# Side-chain substitutions in a nanobody against a Bacillota cupin

The target is a cupin from Bacillota: MKKFVFKDYFHEPEGKISKRMLSKSDNVIAFVLNIAKGEILPGHTHLTSTLFLQVMEGNAKVITDGNETSLQVGELMQVEGPESLQVINCGEEVLRLFVTISPMGSEAFATDANV

The starting nanobody, numbered sequentially along its chain: EVQLVESGGGLVKPGGSLRLSCAASGFTSDIDIMAWFRQAPGKEREFVSAIYRDGTTYYADSVKGRFTISRDNAKNSLYLQMNSLRAEDTAVYYCAAQKLTVLGSEPLYWGQGTLVTVSS

Structure prediction before any mutation:
Amino acid sequence: MKKFVFKDYFHEPEGKISKRMLSKSDNVIAFVLNIAKGEILPGHTHLTSTLFLQVMEGNAKVITDGNETSLQVGELMQVEGPESLQVINCGEEVLRLFVTISPMGSEAFATDANV
Amino acid sequence: EVQLVESGGGLVKPGGSLRLSCAASGFTSDIDIMAWFRQAPGKEREFVSAIYRDGTTYYADSVKGRFTISRDNAKNSLYLQMNSLRAEDTAVYYCAAQKLTVLGSEPLYWGQGTLVTVSS
């Protein structure tokens, strides 16, 4: 059993986006994305996985296969592998997202990153 | 740019075997995942199998134990060994490739497809 405190993973982006891993395994990966004001997580897929996306702070505009919806604190989205996912920080602060992806897919997805 | 060309499709009897190939050309250093999809008449395209550059593989439940995906990174080629073929495996099979980043970006590149018909 491991306990995490989300705020320990709230990182100020050095550029546009900061990714901080909570947990990594073949079965599931979990991380926080920190998206600077006015920035965008570009459209992408996790072809072999199911993704869950939760807003912890801020406000997101989420686009899946061209369909737009808003996502705010207390709301969760499920995205299937073939679906394209794009996230726009439409708020005034850093957008903090909790993300799980199962299965991992690629080890490239399971690393800390600054973009 | 990546170009993908499938081959190896044809007519085969139920219970038979067939091996599909896909040759990748162009900027192949950009390829991290290669995959097979299929589309039967009147149905939506469905995932069959994928293989990552590191050799990790994934299969749709309907083909597990019967199909084996492999890739040759030196030849930039993808293969699908299909055994114990059934009528429901009849479809056009498409090769796909994707460049992945730490954020999961880049659209799929698609081949033109190769027809597999499983019939008595």

All structures and outcomes here are computed predictions, with no measurements behind them.

## Round 1: Y58->I

With Y58->I, predicted binding suffers badly. In the starting design, this CDR2 tyrosine rests against target T48, P103 and G105 and hydrogen-bonds to that glycine's backbone. The variant cannot be placed reliably, perhaps because isoleucine has neither the broad ring nor the hydroxyl.

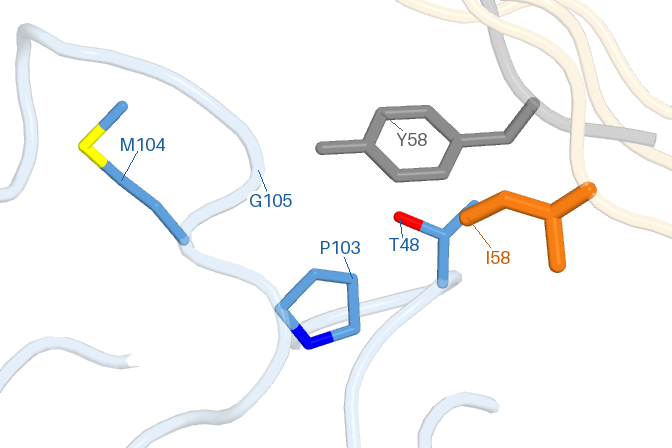
Y58->I beside target T48, P103 and G105, with the old side chain gray, the new one orange and target residues blue. These views use one predicted model apiece and draw its polar contacts as dashes; the description keeps to bonds found in a majority of the models.

## Round 2: A50->H, T56->H, G104->H

The mutant carrying A50->H, T56->H and G104->H is expected to bind far less avidly than the best design so far. In CDR2, A50 grazes target T48 and T56 makes no lasting contact, while G104 in CDR3 skims target H44, T45, H46 and F109. No convincing complex emerges. Crowding is plausible, but no single histidine can be blamed.

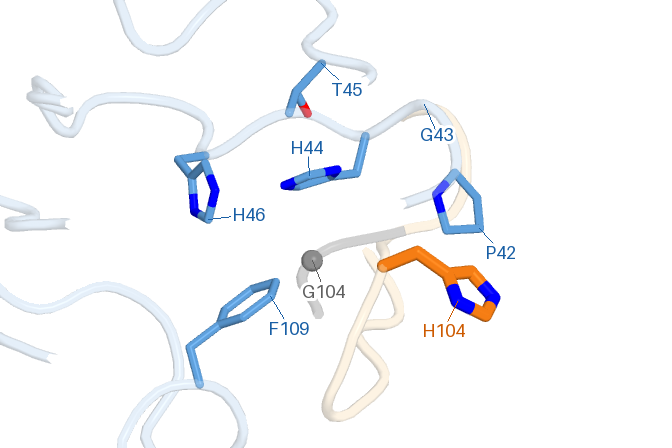
G104->H near target H44, T45, H46 and F109.

## Round 3: G104->M

G104->M is predicted to be affinity-lowering. The binder's glycine lies lightly against target H44 to H46 and F109, and with methionine the binding mode becomes uncertain. I suspect a long side chain fits poorly where the two loops approach.

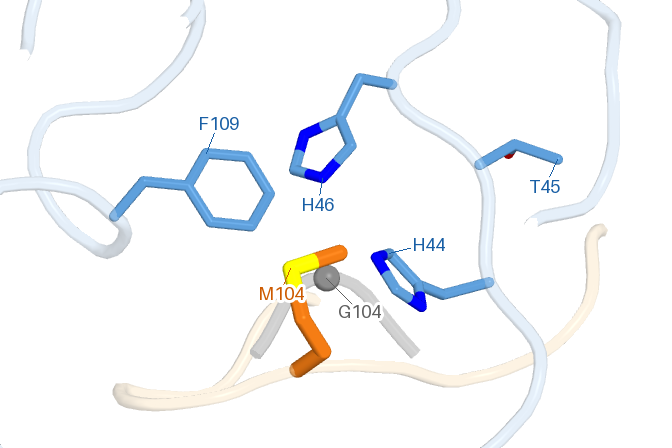
G104->M near target H44, T45, H46 and F109.

## Round 4: Q98->A

Q98->A is modeled as a probable improvement and is carried forward. This CDR3 position gives up its hydrogen bond to target T45, while the backbone of binder L103 gains one to target H46. The smaller side chain may let the loop settle differently, repaying the lost bond.

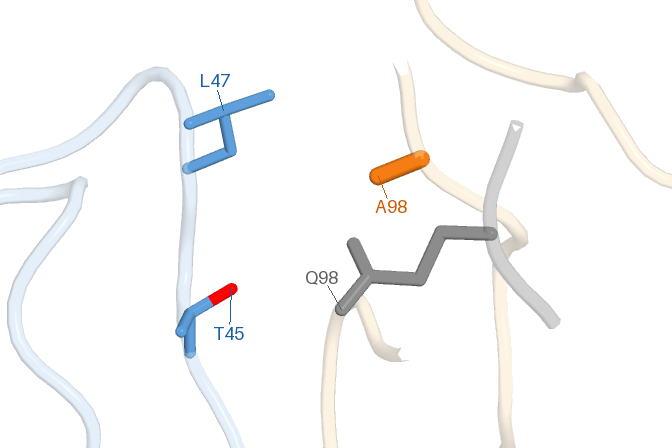
Q98->A beside target T45 and L47.

## Round 5: S105->G

When S105->G is modeled, the complex is destabilized, so serine stays. This CDR3 serine hydrogen-bonds to target T45 through both its side chain and its backbone. Glycine keeps only the link between backbones, and the thinner network probably explains the loss in this background.

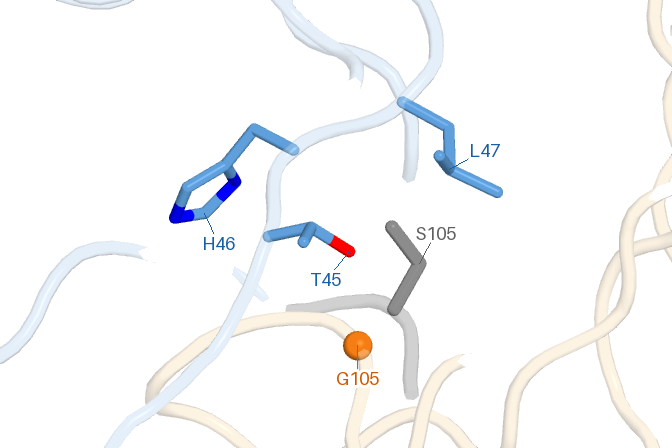
S105->G beside target T45, H46 and L47.

## Round 6: A98->Q, K99->R, S105->G

With A98->Q, K99->R and S105->G together in CDR3, affinity is estimated to be higher than that of the best design so far, and all three are carried forward. Q98 recovers its hydrogen bond to target T45, binder G105 keeps the backbone link to that residue, and R99, like the lysine, has no persistent partner. Binder Y58 loses hold of target G105, and binder L103 loses its bond to target H46.

These contacts do not explain the gain. The glycine that hurt in round 5 now belongs to a better design, which suggests that its effect depends on binder position 98, 99 or both.

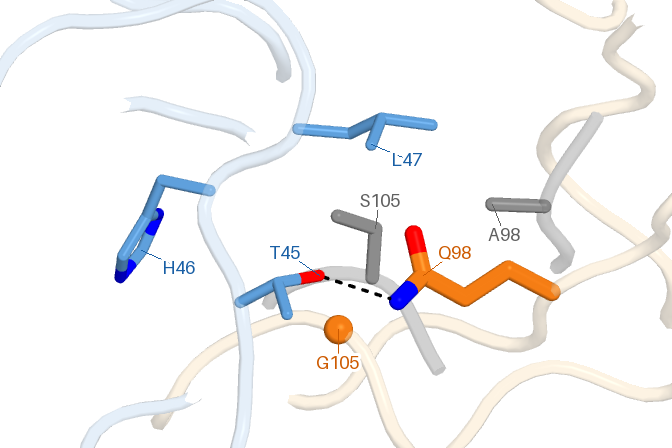
S105->G and A98->Q beside target T45, H46 and L47.

## Round 7: T56->S

As for T56->S, predicted binding is essentially unaffected, and threonine is retained. Neither residue engages the target steadily from this CDR2 position, so the missing methyl group probably matters little.

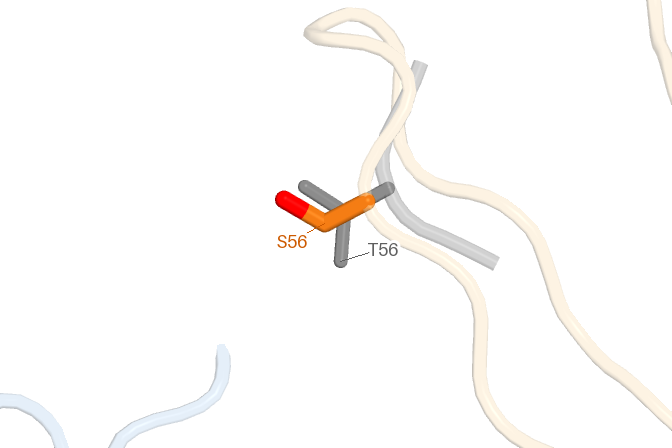
T56->S, with no target residue near enough to draw.

## Round 8: Y52->W

The Y52->W mutant is expected to bind much less avidly than the best design so far. The CDR2 tyrosine hydrogen-bonds to target T48 and lies against target T48 and G105. Tryptophan touches target G105 and S106 but abandons T48, and binder Y58 slips off target P103. The larger ring, lacking a hydroxyl, seems to disturb its neighbor too.

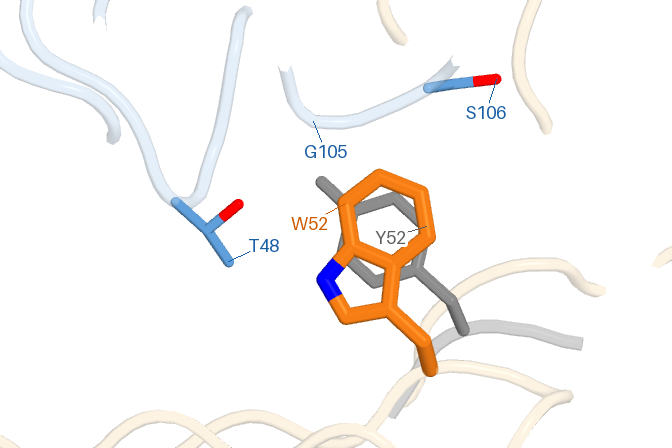
Y52->W beside target T48, G105 and S106.

## Round 9: Y52->Q, G105->A, L108->H

For Y52->Q, G105->A and L108->H, the prediction is a probable impairment, and a large one. Beforehand, binder Y52 engages target T48 and G105, binder G105 bonds to target T45, and L108 in CDR3 brushes target L47. The variant has no dependable placement. Losing the aromatic ring may contribute, but the effects cannot be separated.

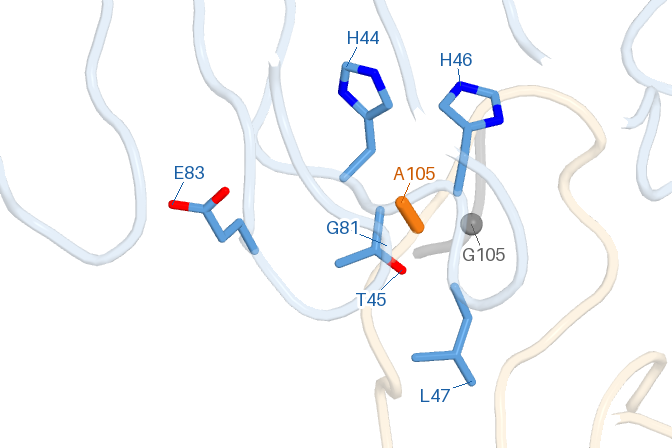
Binder G105->A, laid onto the earlier design's pose, near target H44 to L47, G81 and E83.

## Round 10: A50->L, L100->H, L103->V

When A50->L, L100->H and L103->V are modeled, the complex is severely destabilized and its geometry is unclear. The CDR3 leucines supply hydrophobic contacts, L100 with target F109 and L103 with target L41. Making one polar and shortening the other could weaken these, while leucine at binder position 50 could crowd target T48.

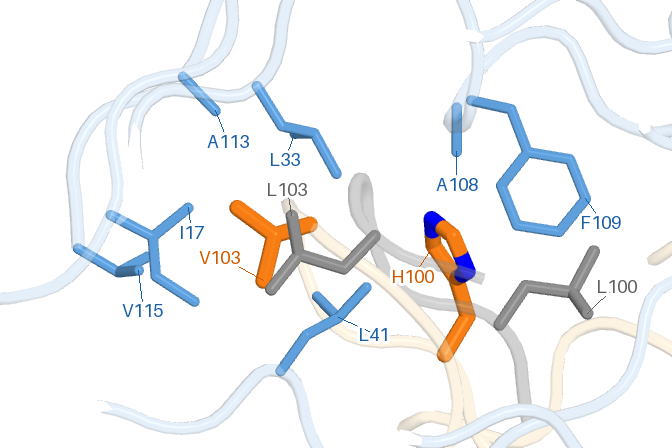
L103->V and L100->H among target I17, L41, F109 and V115.

## Round 11: Y58->R, G104->I, P107->T

With Y58->R, G104->I and P107->T, estimated affinity is far below that of the best design so far. R58 keeps target P103 but loses T48. I104 presses against target L41, P42 and H44, while CDR3 position 107 remains unengaged.

The nanobody shifts, bringing its D32 against target S106 and its I33 and A50 against target T48. Binder Y52 stops leaning on T48, and the CDR3 backbone bonds to target H44 and T45 disappear. The new contacts apparently cannot replace the old ones.

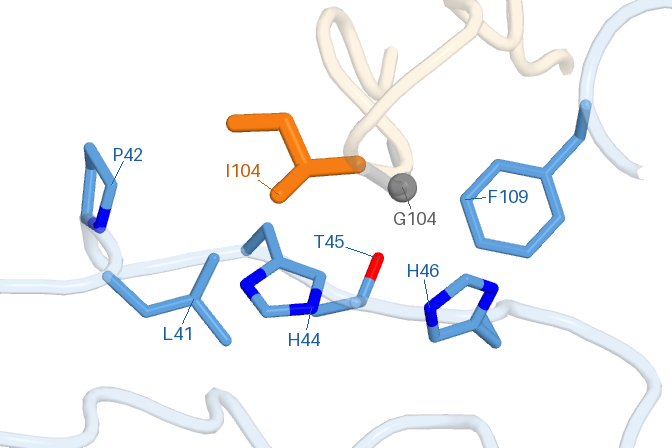
G104->I beside target L41, P42 and H44.

## Round 12: Q98->D, R99->K, P107->V

With Q98->D, R99->K and P107->V, computed binding suffers greatly. D98 still hydrogen-bonds to target T45, and binder positions 99 and 107 still lack steady partners. Binder I33 even gains contact with target L47, binder F37 with target P82, and binder Y58 with the backbone of target G105. The contacts leave the loss unexplained, though bringing aspartate's charge into the interface could be costly.

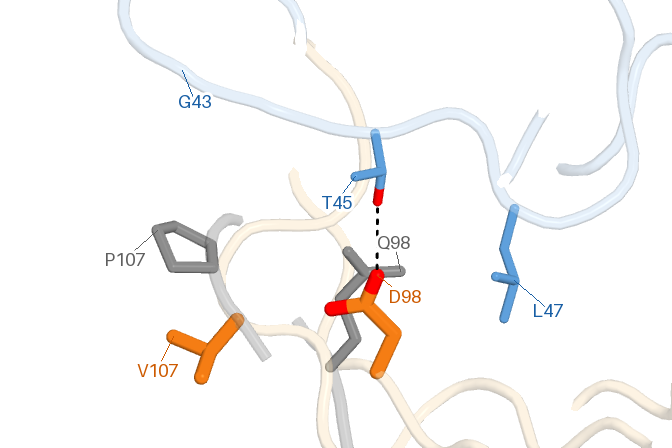
Q98->D and P107->V with target G43, T45 and L47.

## Round 13: Y58->T

The Y58->T mutant is predicted to bind far less avidly than the best design so far. Threonine preserves the contact with target T48 but not with target P103. Aromatic rings stack well against proline, and a short side chain probably cannot span both residues.

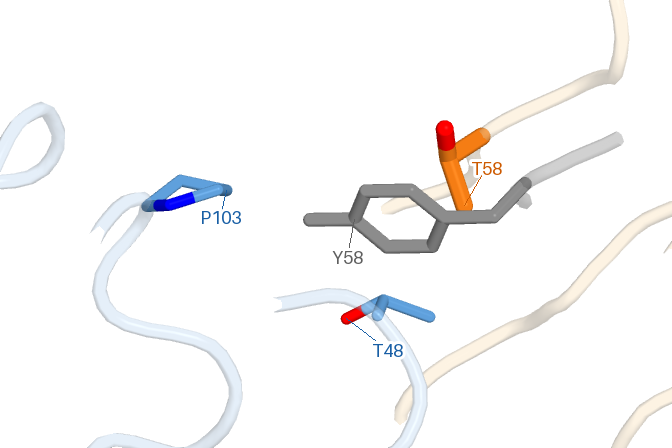
Y58->T beside target T48 and P103.

## Round 14: Y52->F, Y58->R, L108->F

The combination of Y52->F, Y58->R and L108->F is predicted to be strongly affinity-lowering, with no trustworthy arrangement of the complex. It removes the Y52 hydroxyl beside target T48 and the Y58 ring against target P103, and adds bulk near target L47. Any of these could be responsible.

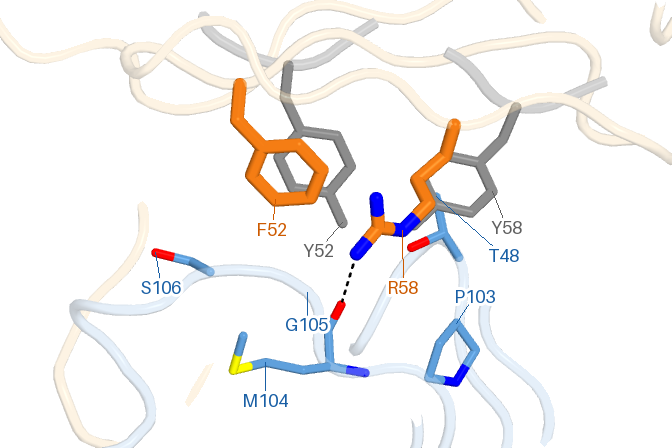
Y52->F and Y58->R near target T48, P103, G105 and S106.

## Round 15: Y52->R, V102->I, G105->P

For Y52->R, V102->I and G105->P, modeling points to a large impairment and leaves the binding mode unresolved. Besides replacing the tyrosine at target T48, the set enlarges CDR3's V102, which touches target A113 and bonds through its backbone to target K19. Proline, being rigid and lacking an amide hydrogen, may also upset the backbone pairing with target T45.

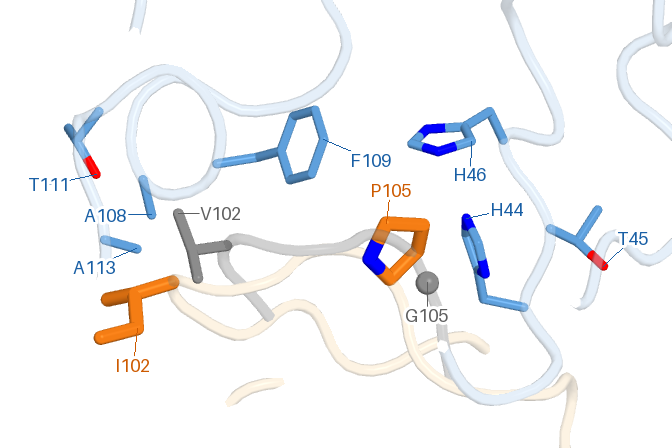
Binder V102->I and G105->P near target H44, T45, F109 and A113.

## Round 16: Y52->R

When Y52->R is modeled alone, the complex is greatly destabilized, again without a credible placement. A flexible, charged side chain seems a poor replacement for a ring lying against target T48 and G105. This substitution could account for round 15 by itself, so its companions there remain unjudged.

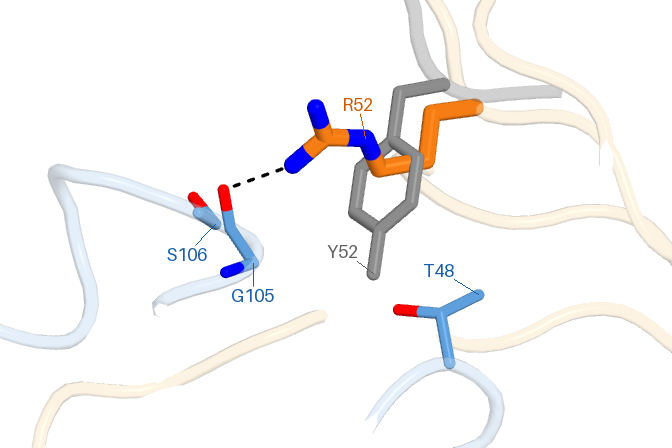
Y52->R near target T48, G105 and S106.

## Round 17: L103->D

The L103->D variant's affinity is estimated to be far lower than that of the best design so far. Leucine sits against target L41, with its backbone bonded to target H44, whereas the aspartate variant finds no well-defined position. Burying a carboxylate near target I17, L41 and V115 would presumably carry a heavy desolvation cost.

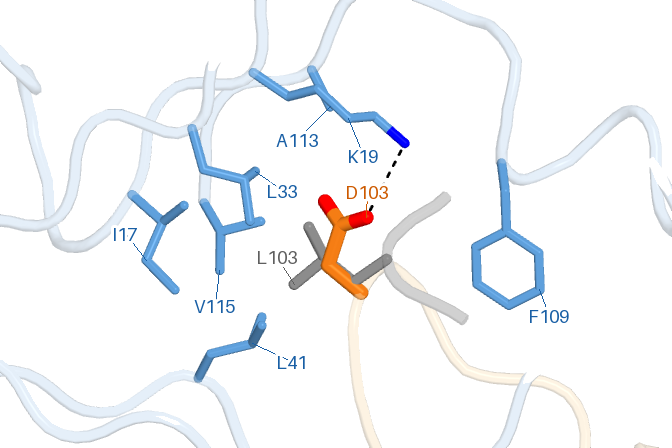
L103->D among target I17, L33, L41 and V115.

## Round 18: G105->S

On reverting the binder with G105->S, predicted binding suffers sharply. Serine adds side-chain hydrogen bonds to target T45, and binder L108 settles against target L47, but binder L103 loses its backbone bond to target H44. This isolates the value of glycine when Q98 and R99 are present. It may permit a loop conformation worth more than serine's extra bonds.

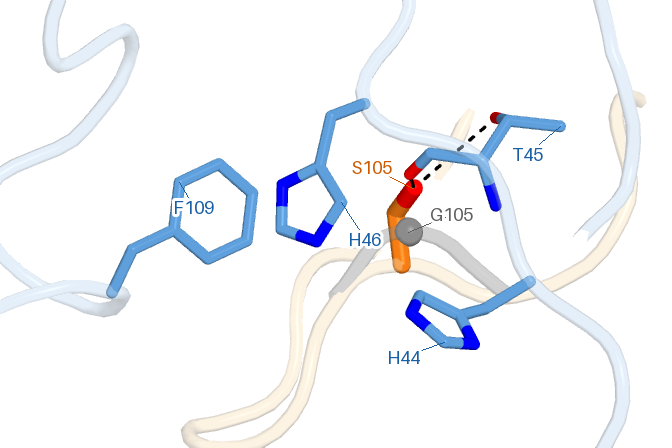
Binder G105->S beside target H44, T45, H46 and F109.

## Round 19: Q98->D, V102->I, G105->P

The variant with Q98->D, V102->I and G105->P is computed to be strongly affinity-lowering, and its contacts cannot be assigned. Binder Q98 and G105 both bond to target T45 beforehand, so a new charge and a stiffened backbone could disrupt that region. A contribution from the isoleucine near target A113 cannot be excluded.

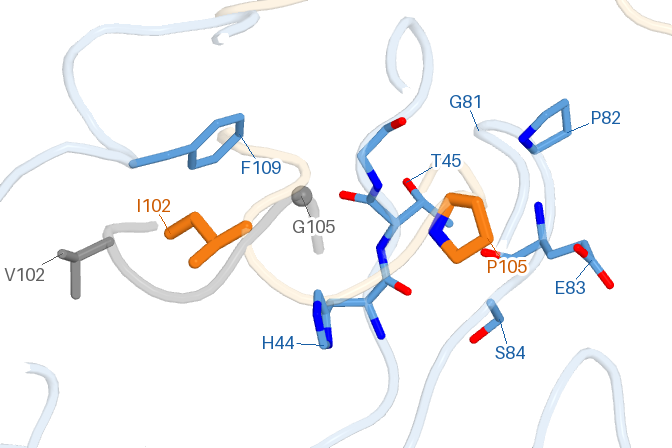
Binder V102->I and G105->P, laid onto the earlier design's pose, near target H44 to H46, P82 and F109.

## The final design and what the target wants

The best design overall comes from round 6: EVQLVESGGGLVKPGGSLRLSCAASGFTSDIDIMAWFRQAPGKEREFVSAIYRDGTTYYADSVKGRFTISRDNAKNSLYLQMNSLRAEDTAVYYCAAQRLTVLGGEPLYWGQGTLVTVSS

It differs from the start only by K99->R and S105->G. It is predicted to bind far better, with moderate confidence in the modeled interface.

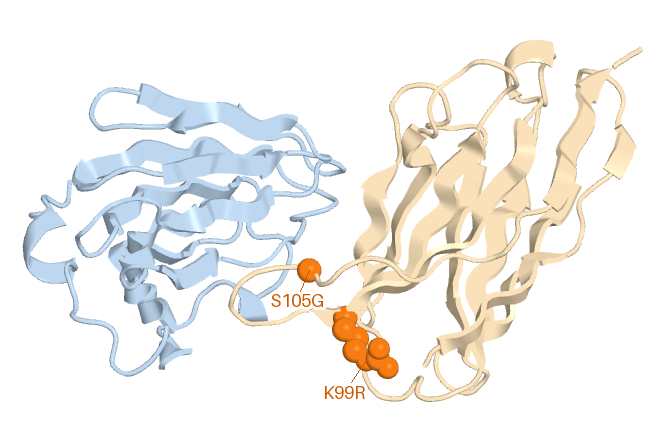
The final complex, with the target pale blue, the binder pale orange, and K99->R and S105->G marked by orange spheres.

The predictions favor tyrosines at binder positions 52 and 58, the first hydrogen-bonding to target T48 and the second spanning target T48 and P103. Every variant replacing either fares much worse. Framework F37 and F47 cover target L47, although neither is varied.

In CDR3, the favored design sets hydrophobic side chains against hydrophobic partners: L100 on target F109, V102 on target A113 and L103 on target L41. Of these, only L103 is tested alone. The backbones of binder V102, L103 and G105 bond to target K19, H44 and T45 respectively, and neutral, polar Q98 also bonds to T45. Glycine is preferred at binder position 105 alongside Q98 and R99, but serine alongside A98 and K99, so these positions are best judged together.

The predictions tolerate serine at binder position 56, but argue against bulk at 104, negative charge at 103, and extra contacts that come at the expense of CDR3's backbone bonds to target H44 and T45.